The target is a DUF2344 domain-containing protein from Porcincola intestinalis.

Target sequence: MRVRIQYSKQGLLKFIGHLDMMRCFQKLLRRADVDVTFSEGYSPHMVMSYAFPLGVGMTSDSEYVDVDLNRAYSSRELVSLLNEAAPEGLHVLDAREVPLGKGNKGMTLVARADYTLSFRPGHEWDSSVQEAFRSWVKQPVIYAVKKGKKGEKEVDIAPFLYEAVISPEPKRVCGIADEEPEFRKGDLFLSLSAGSGTNIRPDLVMDTFAKDRGLLPDPYRFMINRDEVYADLGGERPGSDRFVPLIGLGTTME

Starting minibinder: GFDFLSKEDQEKIGITYYSMREEGFSKEEAVEMMADWFGLTEDDTEEVTDEFTRKHDDVFGEVLNR

The predicted pose of the binder on its target:
């Protein structure tokens, strides 16, 4: 069976990259004695797929890994086993069964992610910069420059900046979320297109704002938390019902 | 280069790359995103993925060389 595990990444774990996170989670599964499926043929390894790995230096309230298991677990049993073995900074929130097969992996489904950006002490904006940001995000066209190996490319990010506000309200619970996830109030909230096709990182947004408004670059300004990752159920569903947290595509195991 | 990465870590990066390509990400998309995820430069990431593709052409080449 395939299980989507929802977990948070906090504290000192923000300093480790995805290689270390993969080792951490593999050790977690071994310590918890979870009956994980191993691949065959090419160098056997645990059958695992991360939906949207987190860049170094960020924290998250909601990350996802899909893991193939050899036996059934209840969601409560699996969450308890994993949390009993989890290191400080990693907490499992939920675990749900997801369909097997191509196109159902979290990585394929990711379309949007929410972020809270908090100011590091001494790096805060004054009220005039805050008002400039509120004005800037309302523009119908916003050109960001993506630097690549082949040179610079301008991209209009306005269609992909779904929300951008200062001091956001507590986030709404969308879809099938079991318990309300732990929400962070920050100085800024961004909801951005993510995954294949159009992937907009929060640093690109903030660097573009700074450039457009003549602000000096400040690589230390923000502590960034990813609040949630969404699939696009799209098509004929307008508005907020379109995007569902990845856990909402899973079924609680009894 | 990528000489500072263990053989095991290079394989983990390569398998991640294969997974992304199988799911329809372009090479450019995959390299850009993986560089962020693994804390590598895009140049180093591309070099690791190119070496993985070369070493495993017979098994994974149909997906990786699209």
């Amino acid at each position: 069976m395939r299980v989507r595990i929802q977990y948070s990444k906090q504290g000192l774990l923000k300093f480790i990259g995805h290689l270390d996170m993969m080792r951490c989670f593999q050790k977690l599964l071994r310590r918890a004695d979870v009956d994980v499926t191993f691949s065959e043929g090419y160098s056997p390894h645990m059958v695992m797929s991360y939906a949207f790995p987190l860049g170094v230096g960020m924290t998250s309230d909601s990350e996802y890994v899909d893991v193939d298991l050899n036996r059934a677990y209840s969601s409560r049993e699996l969450v308890s086993l994993l949390n009993e073995a989890a290191p400080e900074g990693l907490h499992v929130l939920d675990a749900r069964e997801v369909p097997l097969g191509k196109g159902n992996k979290g990585m394929t489904l990711v379309a949007r992610a929410d972020y809270t950006l908090s100011f590091r002490p001494g790096h805060e904006w004054d009220s005039s910069v805050q008002e400039a940001f509120r004005s800037w995000v309302k523009q119908p066209v916003i050109y960001a420059v993506k630097k690549g190996k082949k040179g610079e490319k301008e991209v209009d990010i306005a269609p992909f900046l779904y929300e951008a506000v200062i001091s956001p309200e507590p986030k709404r619970v969308c879809g099938i979320a079991d318990e309300e996830p732990e929400f962070r109030k920050g100085d800024l909230f961004l909801s951005l297109s993510a995954g294949s096709g159009t992937n907009i990182r929060p640093d690109l947004v903030m660097d573009t704002f700074a450039k457009d408004r003549g602000l000096l670059p400040d690589p230390y300004r923000f502590m960034i938390n990813r609040d949630e990752v969404y699939a696009d159920l799209g098509g004929e569903r307008p508005g907020s019902d379109r995007f569902v947290p990845l856990i909402g595509l899973g079924t609680t195991m009894e | 280069g990528f000489d500072f990465l263990s053989k095991e870590d290079q394989e983990k990066i390569g398998i991640t790359y294969y997974s992304m390509r199988e799911e329809g990400f372009s090479k450019e998309e995959a390299v850009e995103m993986m560089a962020d995820w693994f804390g590598l430069t895009e140049d180093d990431t591309e070099e690791v993925t190119d070496e993985f593709t070369r070493k495993h052409d017979d098994v994974f080449g149909e997906v990786l060389n699209r």

Structures and outcomes here are computed rather than measured, with each effect based on how a structure prediction model rates the interface.

F38V, in the binder's second helix, is predicted to bind worse than the starting design. The phenylalanine rests against target H18 and L19, whereas the valine variant cannot be placed on the target with confidence. Valine is still hydrophobic, but it is shorter and less comfortable in a helix, so it probably fails to cover the surface that the ring reaches.

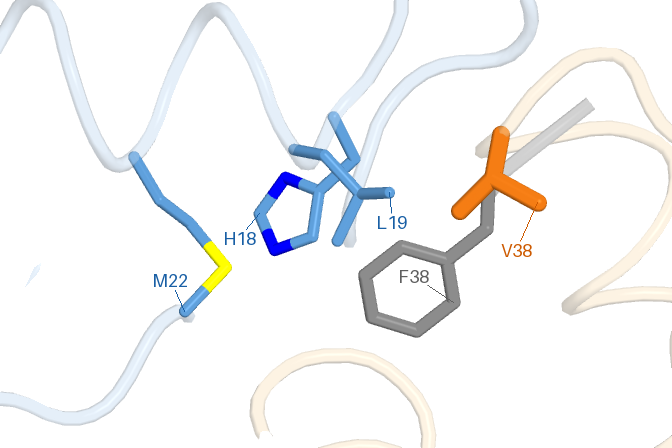
F38V beside target H18, L19 and M22, with the old side chain in gray, the new one in orange and the target's residues in blue. Each close-up shows one of several predicted models, with close polar atoms joined by dashes; some don't hold up in repeat predictions, and the text doesn't count them.

E11D, in the first helix, leaves predicted binding about the same. The glutamate only grazes target S43, and the shorter aspartate makes no consistent contact. With the charge preserved and so little interaction to begin with, there seems to be little to lose.

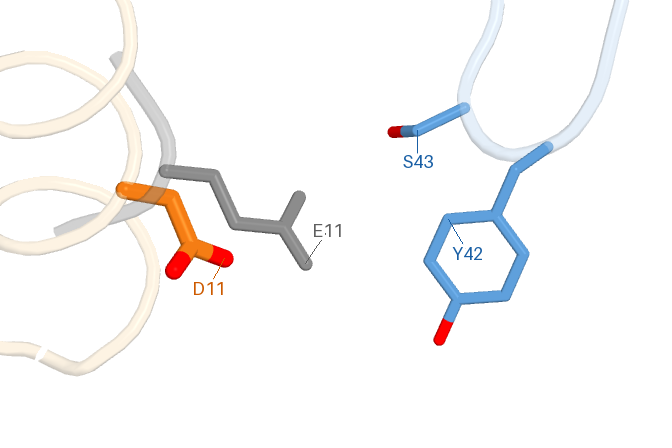
E11D shown with target Y42 and S43.

F25V, in the loop between the binder's first two helices, also makes little predicted difference. The ring lies against target M107 and S196, while valine keeps only the S196 contact. The contact between this side chain and target M107 therefore looks dispensable here. The starting design remains the running best.

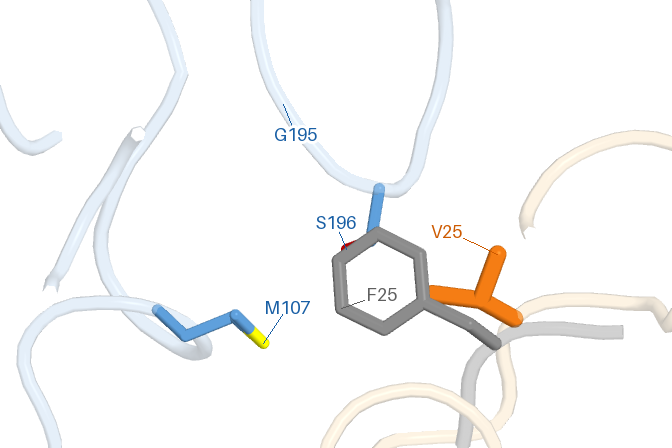
F25V near target M107, G195 and S196.

The first-helix replacement E22W gives a predicted loss. A backbone hydrogen bond to target K102 is present with either residue, and tryptophan also leans against that lysine, so the contacts do not explain the result. One possibility is that an acid suits this lysine-bearing target loop better than a bulky aromatic does.

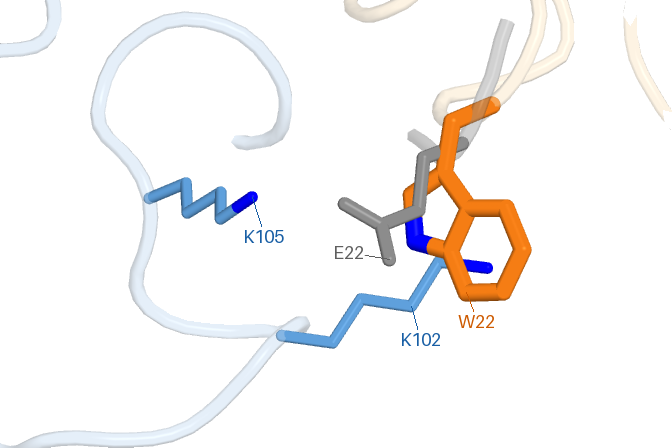
E22W alongside target K102 and K105.

W37L, in the second helix, is predicted to impair binding severely. The tryptophan sits against target F52, P53 and M107 and donates a hydrogen bond to the backbone of P53, while its own backbone bonds to that of target H18. With leucine, no reliable binding arrangement emerges. Leucine has neither the broad indole face nor its NH, and losing both plausibly removes an anchor.

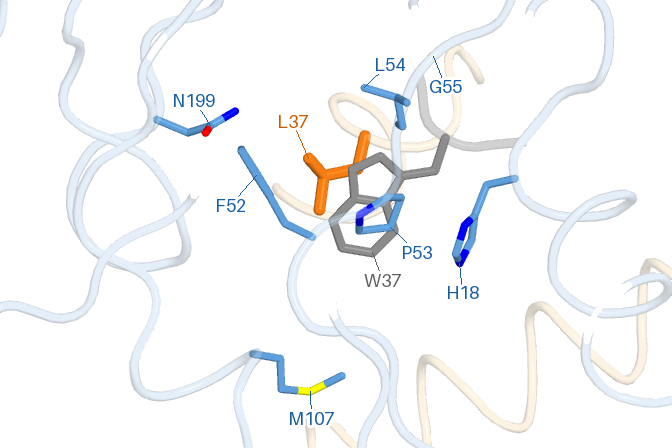
W37L among target residues including H18, F52, P53 and M107.

D9L, in the first helix, brings a large predicted loss. The aspartate touches target L19 and forms a salt bridge with target R23; after the replacement, the binder's placement is uncertain. Leucine might seem a natural neighbour for L19, but it cannot pair with an arginine, which suggests that the charge is the more valuable feature.

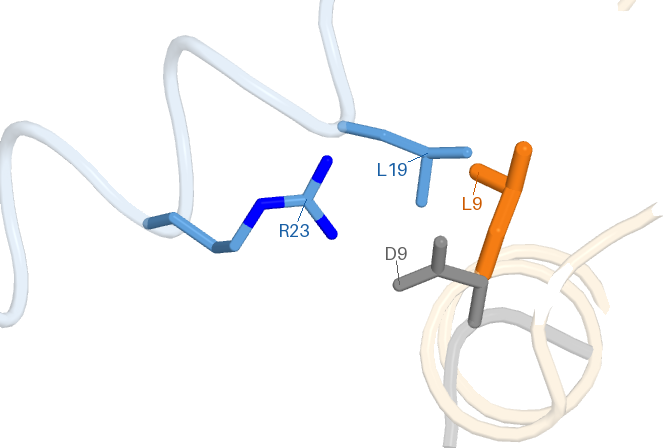
D9L laid onto the earlier design's pose, with target L19 and R23.

With S19Q, also in the first helix, the binder is predicted to bind far better. Serine makes only marginal contact with target K105. Glutamine hydrogen bonds to the backbone of target M48, in a strand, and lies against target M107. Its extra length probably lets the amide reach a backbone partner that is too distant for serine.

Other contacts adjust too. Binder E22 gains a salt bridge with target K105, binder F38 picks up target M22, and binder K12 no longer sits near the like charge of target R23, although binder W37 loses its contact with target M107. Some of the benefit may come through these shifts. The S19Q variant becomes the running best.

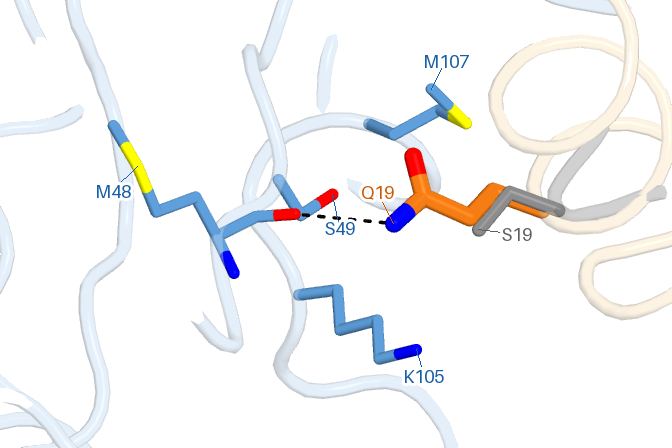
S19Q with target M48, S49, K105 and M107.

On that background, D43E in the third helix produces no appreciable predicted change. Aspartate only brushes target K149, and glutamate finds no lasting partner despite its longer reach. Having a lysine nearby does not guarantee a salt bridge, and the replacement is not kept.

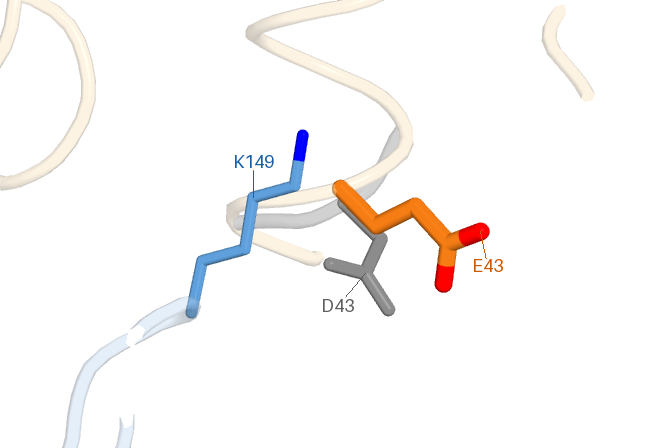
D43E and target K149.

E11K reverses a charge on the first helix and is predicted to bind about as well as the running best. Where glutamate hardly meets target S43, lysine hydrogen bonds to both its side chain and its backbone. Such bonds may gain little over those the same groups would make with water. The running best retains E11.

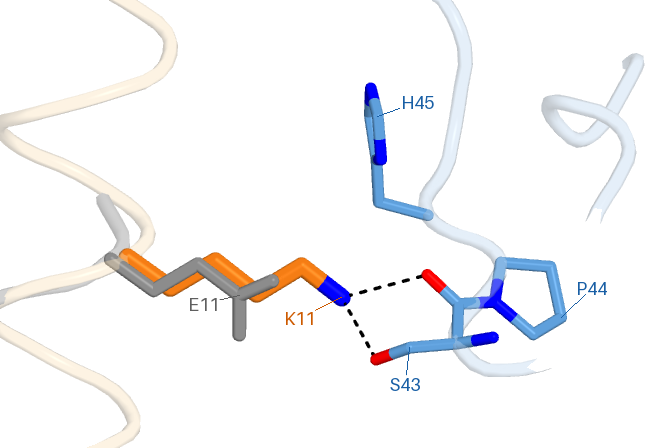
E11K next to target S43, P44 and H45.

D36R, a charge reversal in the second helix, is predicted to bind far worse. Aspartate lies against target R201, whereas arginine contacts target S196 and the binder adopts a different pose. Repulsion between the new arginine and target R201 is a reasonable explanation, though the changed pose makes it hard to blame a single contact.

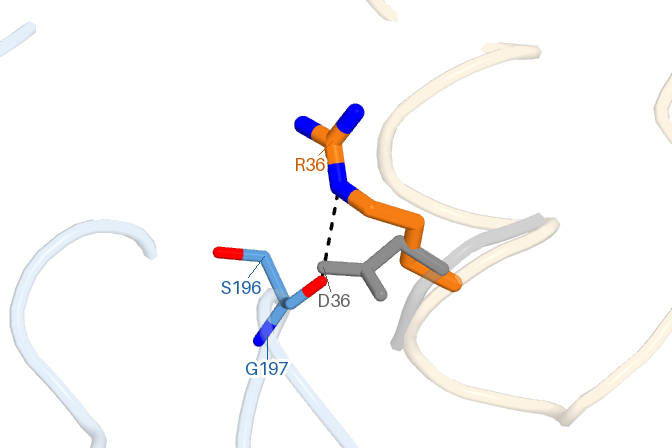
D36R with target S196 and G197, the old binder laid onto the new pose.

E11F yields a predicted gain. In place of glutamate's glancing contact with target S43, the ring settles against both S43 and H45, while binder M33 loses a contact with target N199. Since aspartate and lysine both make little difference at binder position 11, this target loop seems to reward a broad nonpolar surface more than either charge. E11F joins S19Q in the running best.

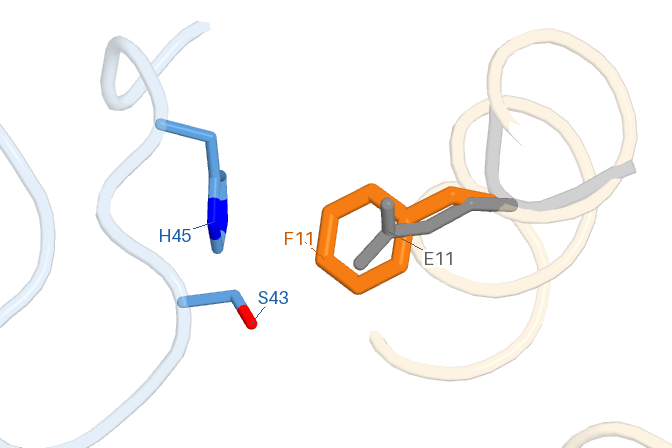
E11F beside target S43 and H45.

D9R is predicted to impair binding sharply. Arginine keeps the contact with target L19 and even forms a salt bridge with target D20, but it puts a positive charge beside target R23, the aspartate's former partner. The pose shifts, and contacts disappear along the first helix: binder F11 with target S43, binder I15 with target H45, and the bond from binder Q19 to the target M48 backbone. Taken with D9L, this points to a need for an acid facing R23.

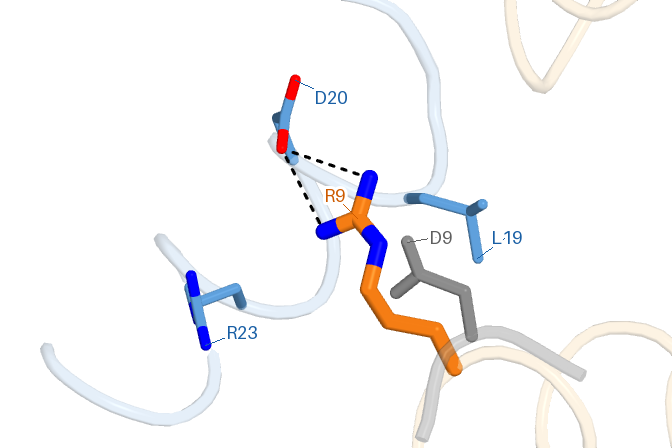
D9R shown with target L19, D20 and R23.

V59E, in the third helix, is predicted to improve binding. Valine simply rests on target Y42. Glutamate keeps that contact, extends to target G41, and hydrogen bonds to the backbone of target Y42 and S43 as well as the S43 side chain. Loops often leave backbone NH groups available, and a carboxylate is a good acceptor for them, which likely accounts for the gain. V59E is carried forward with E11F and S19Q.

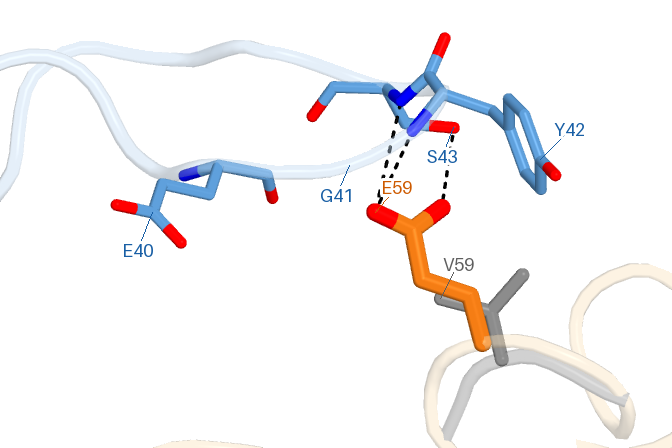
V59E near target E40, G41, Y42 and S43.

For M33Y, in the second helix, the result is a predicted loss. Methionine touches target S196, while tyrosine contacts target G195, S196 and N199 and hydrogen bonds to the backbone of the first two. Elsewhere, binder Q19 regains contact with target M107 and binder E42 loses contact with target K149. The richer local contacts do not explain the outcome, though the rigid ring may be harder to accommodate than flexible methionine. Binder M33 stays.

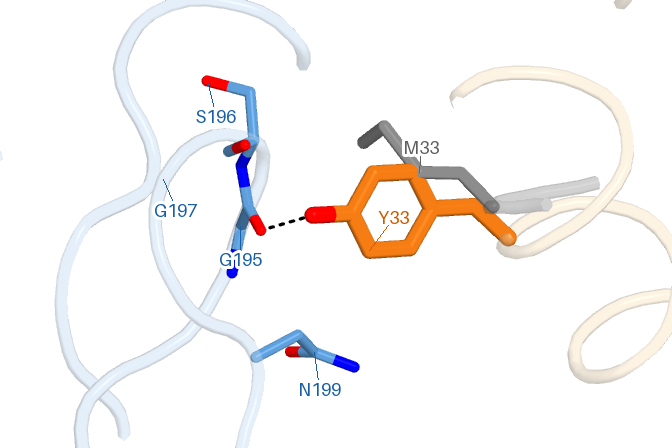
M33Y with target G195, S196, G197 and N199.

F60Y, in the third helix, leaves predicted binding essentially unchanged. Phenylalanine skims target H45, and tyrosine makes similarly faint contact with target S43 and H45. The neighbouring binder E59 loses its hydrogen bonds to target S43 without an evident cost, so those particular bonds may not be essential to the benefit of V59E. The running best keeps F60.

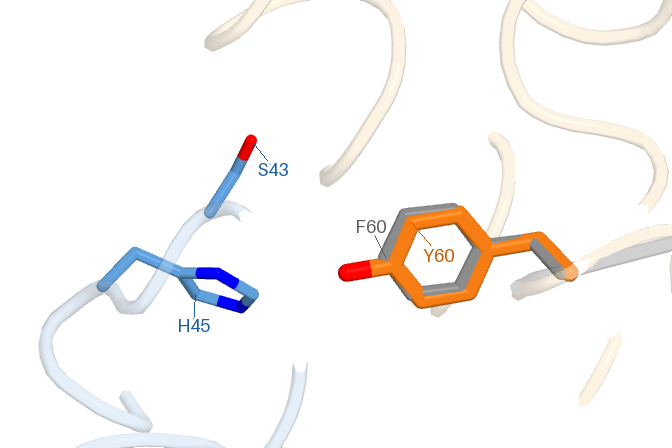
F60Y alongside target S43 and H45.

The best design overall carries E11F, S19Q and V59E. It has a confidently modelled interface and is predicted to bind far better than the start.

Its sequence: GFDFLSKEDQFKIGITYYQMREEGFSKEEAVEMMADWFGLTEDDTEEVTDEFTRKHDDEFGEVLNR

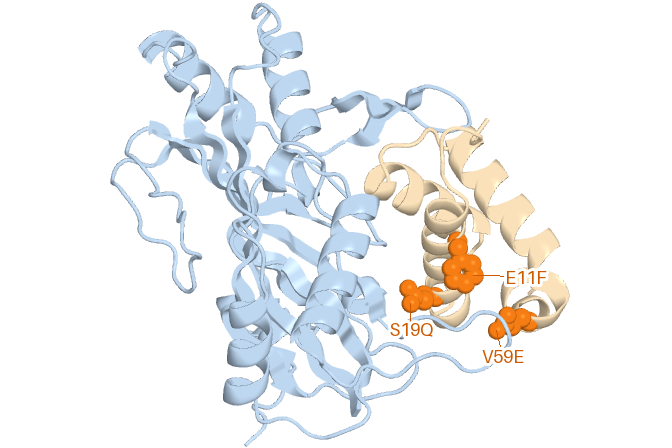
The whole final complex, with the target in pale blue, the binder in pale orange and the side chains from E11F, S19Q and V59E as orange spheres.

Against this target, the predictions favor large aromatics at binder positions 37 and 38: tryptophan by target P53, and phenylalanine against the helical patch of target H18, L19 and M22. They also favor acids opposite the target's arginines, with binder D9 pairing with R23 and binder D36 with R201 in the final model.

Along the target stretch from G41 to S49, the preferred binder residues are a glutamine at 19 that reaches the M48 backbone, a phenylalanine at 11 against S43 and H45, and a glutamate at 59 that accepts hydrogen bonds from the loop around Y42. Binder positions 25, 43 and 60 tolerate the replacements tried.

The predictions argue against trading binder W37 or F38 for smaller aliphatic residues, removing the acid at 9, putting arginine at 9 or 36, and adding bulky aromatics at 22 or 33. Extra contacts alone are a poor guide, since several variants add them and are predicted to bind no better, or worse.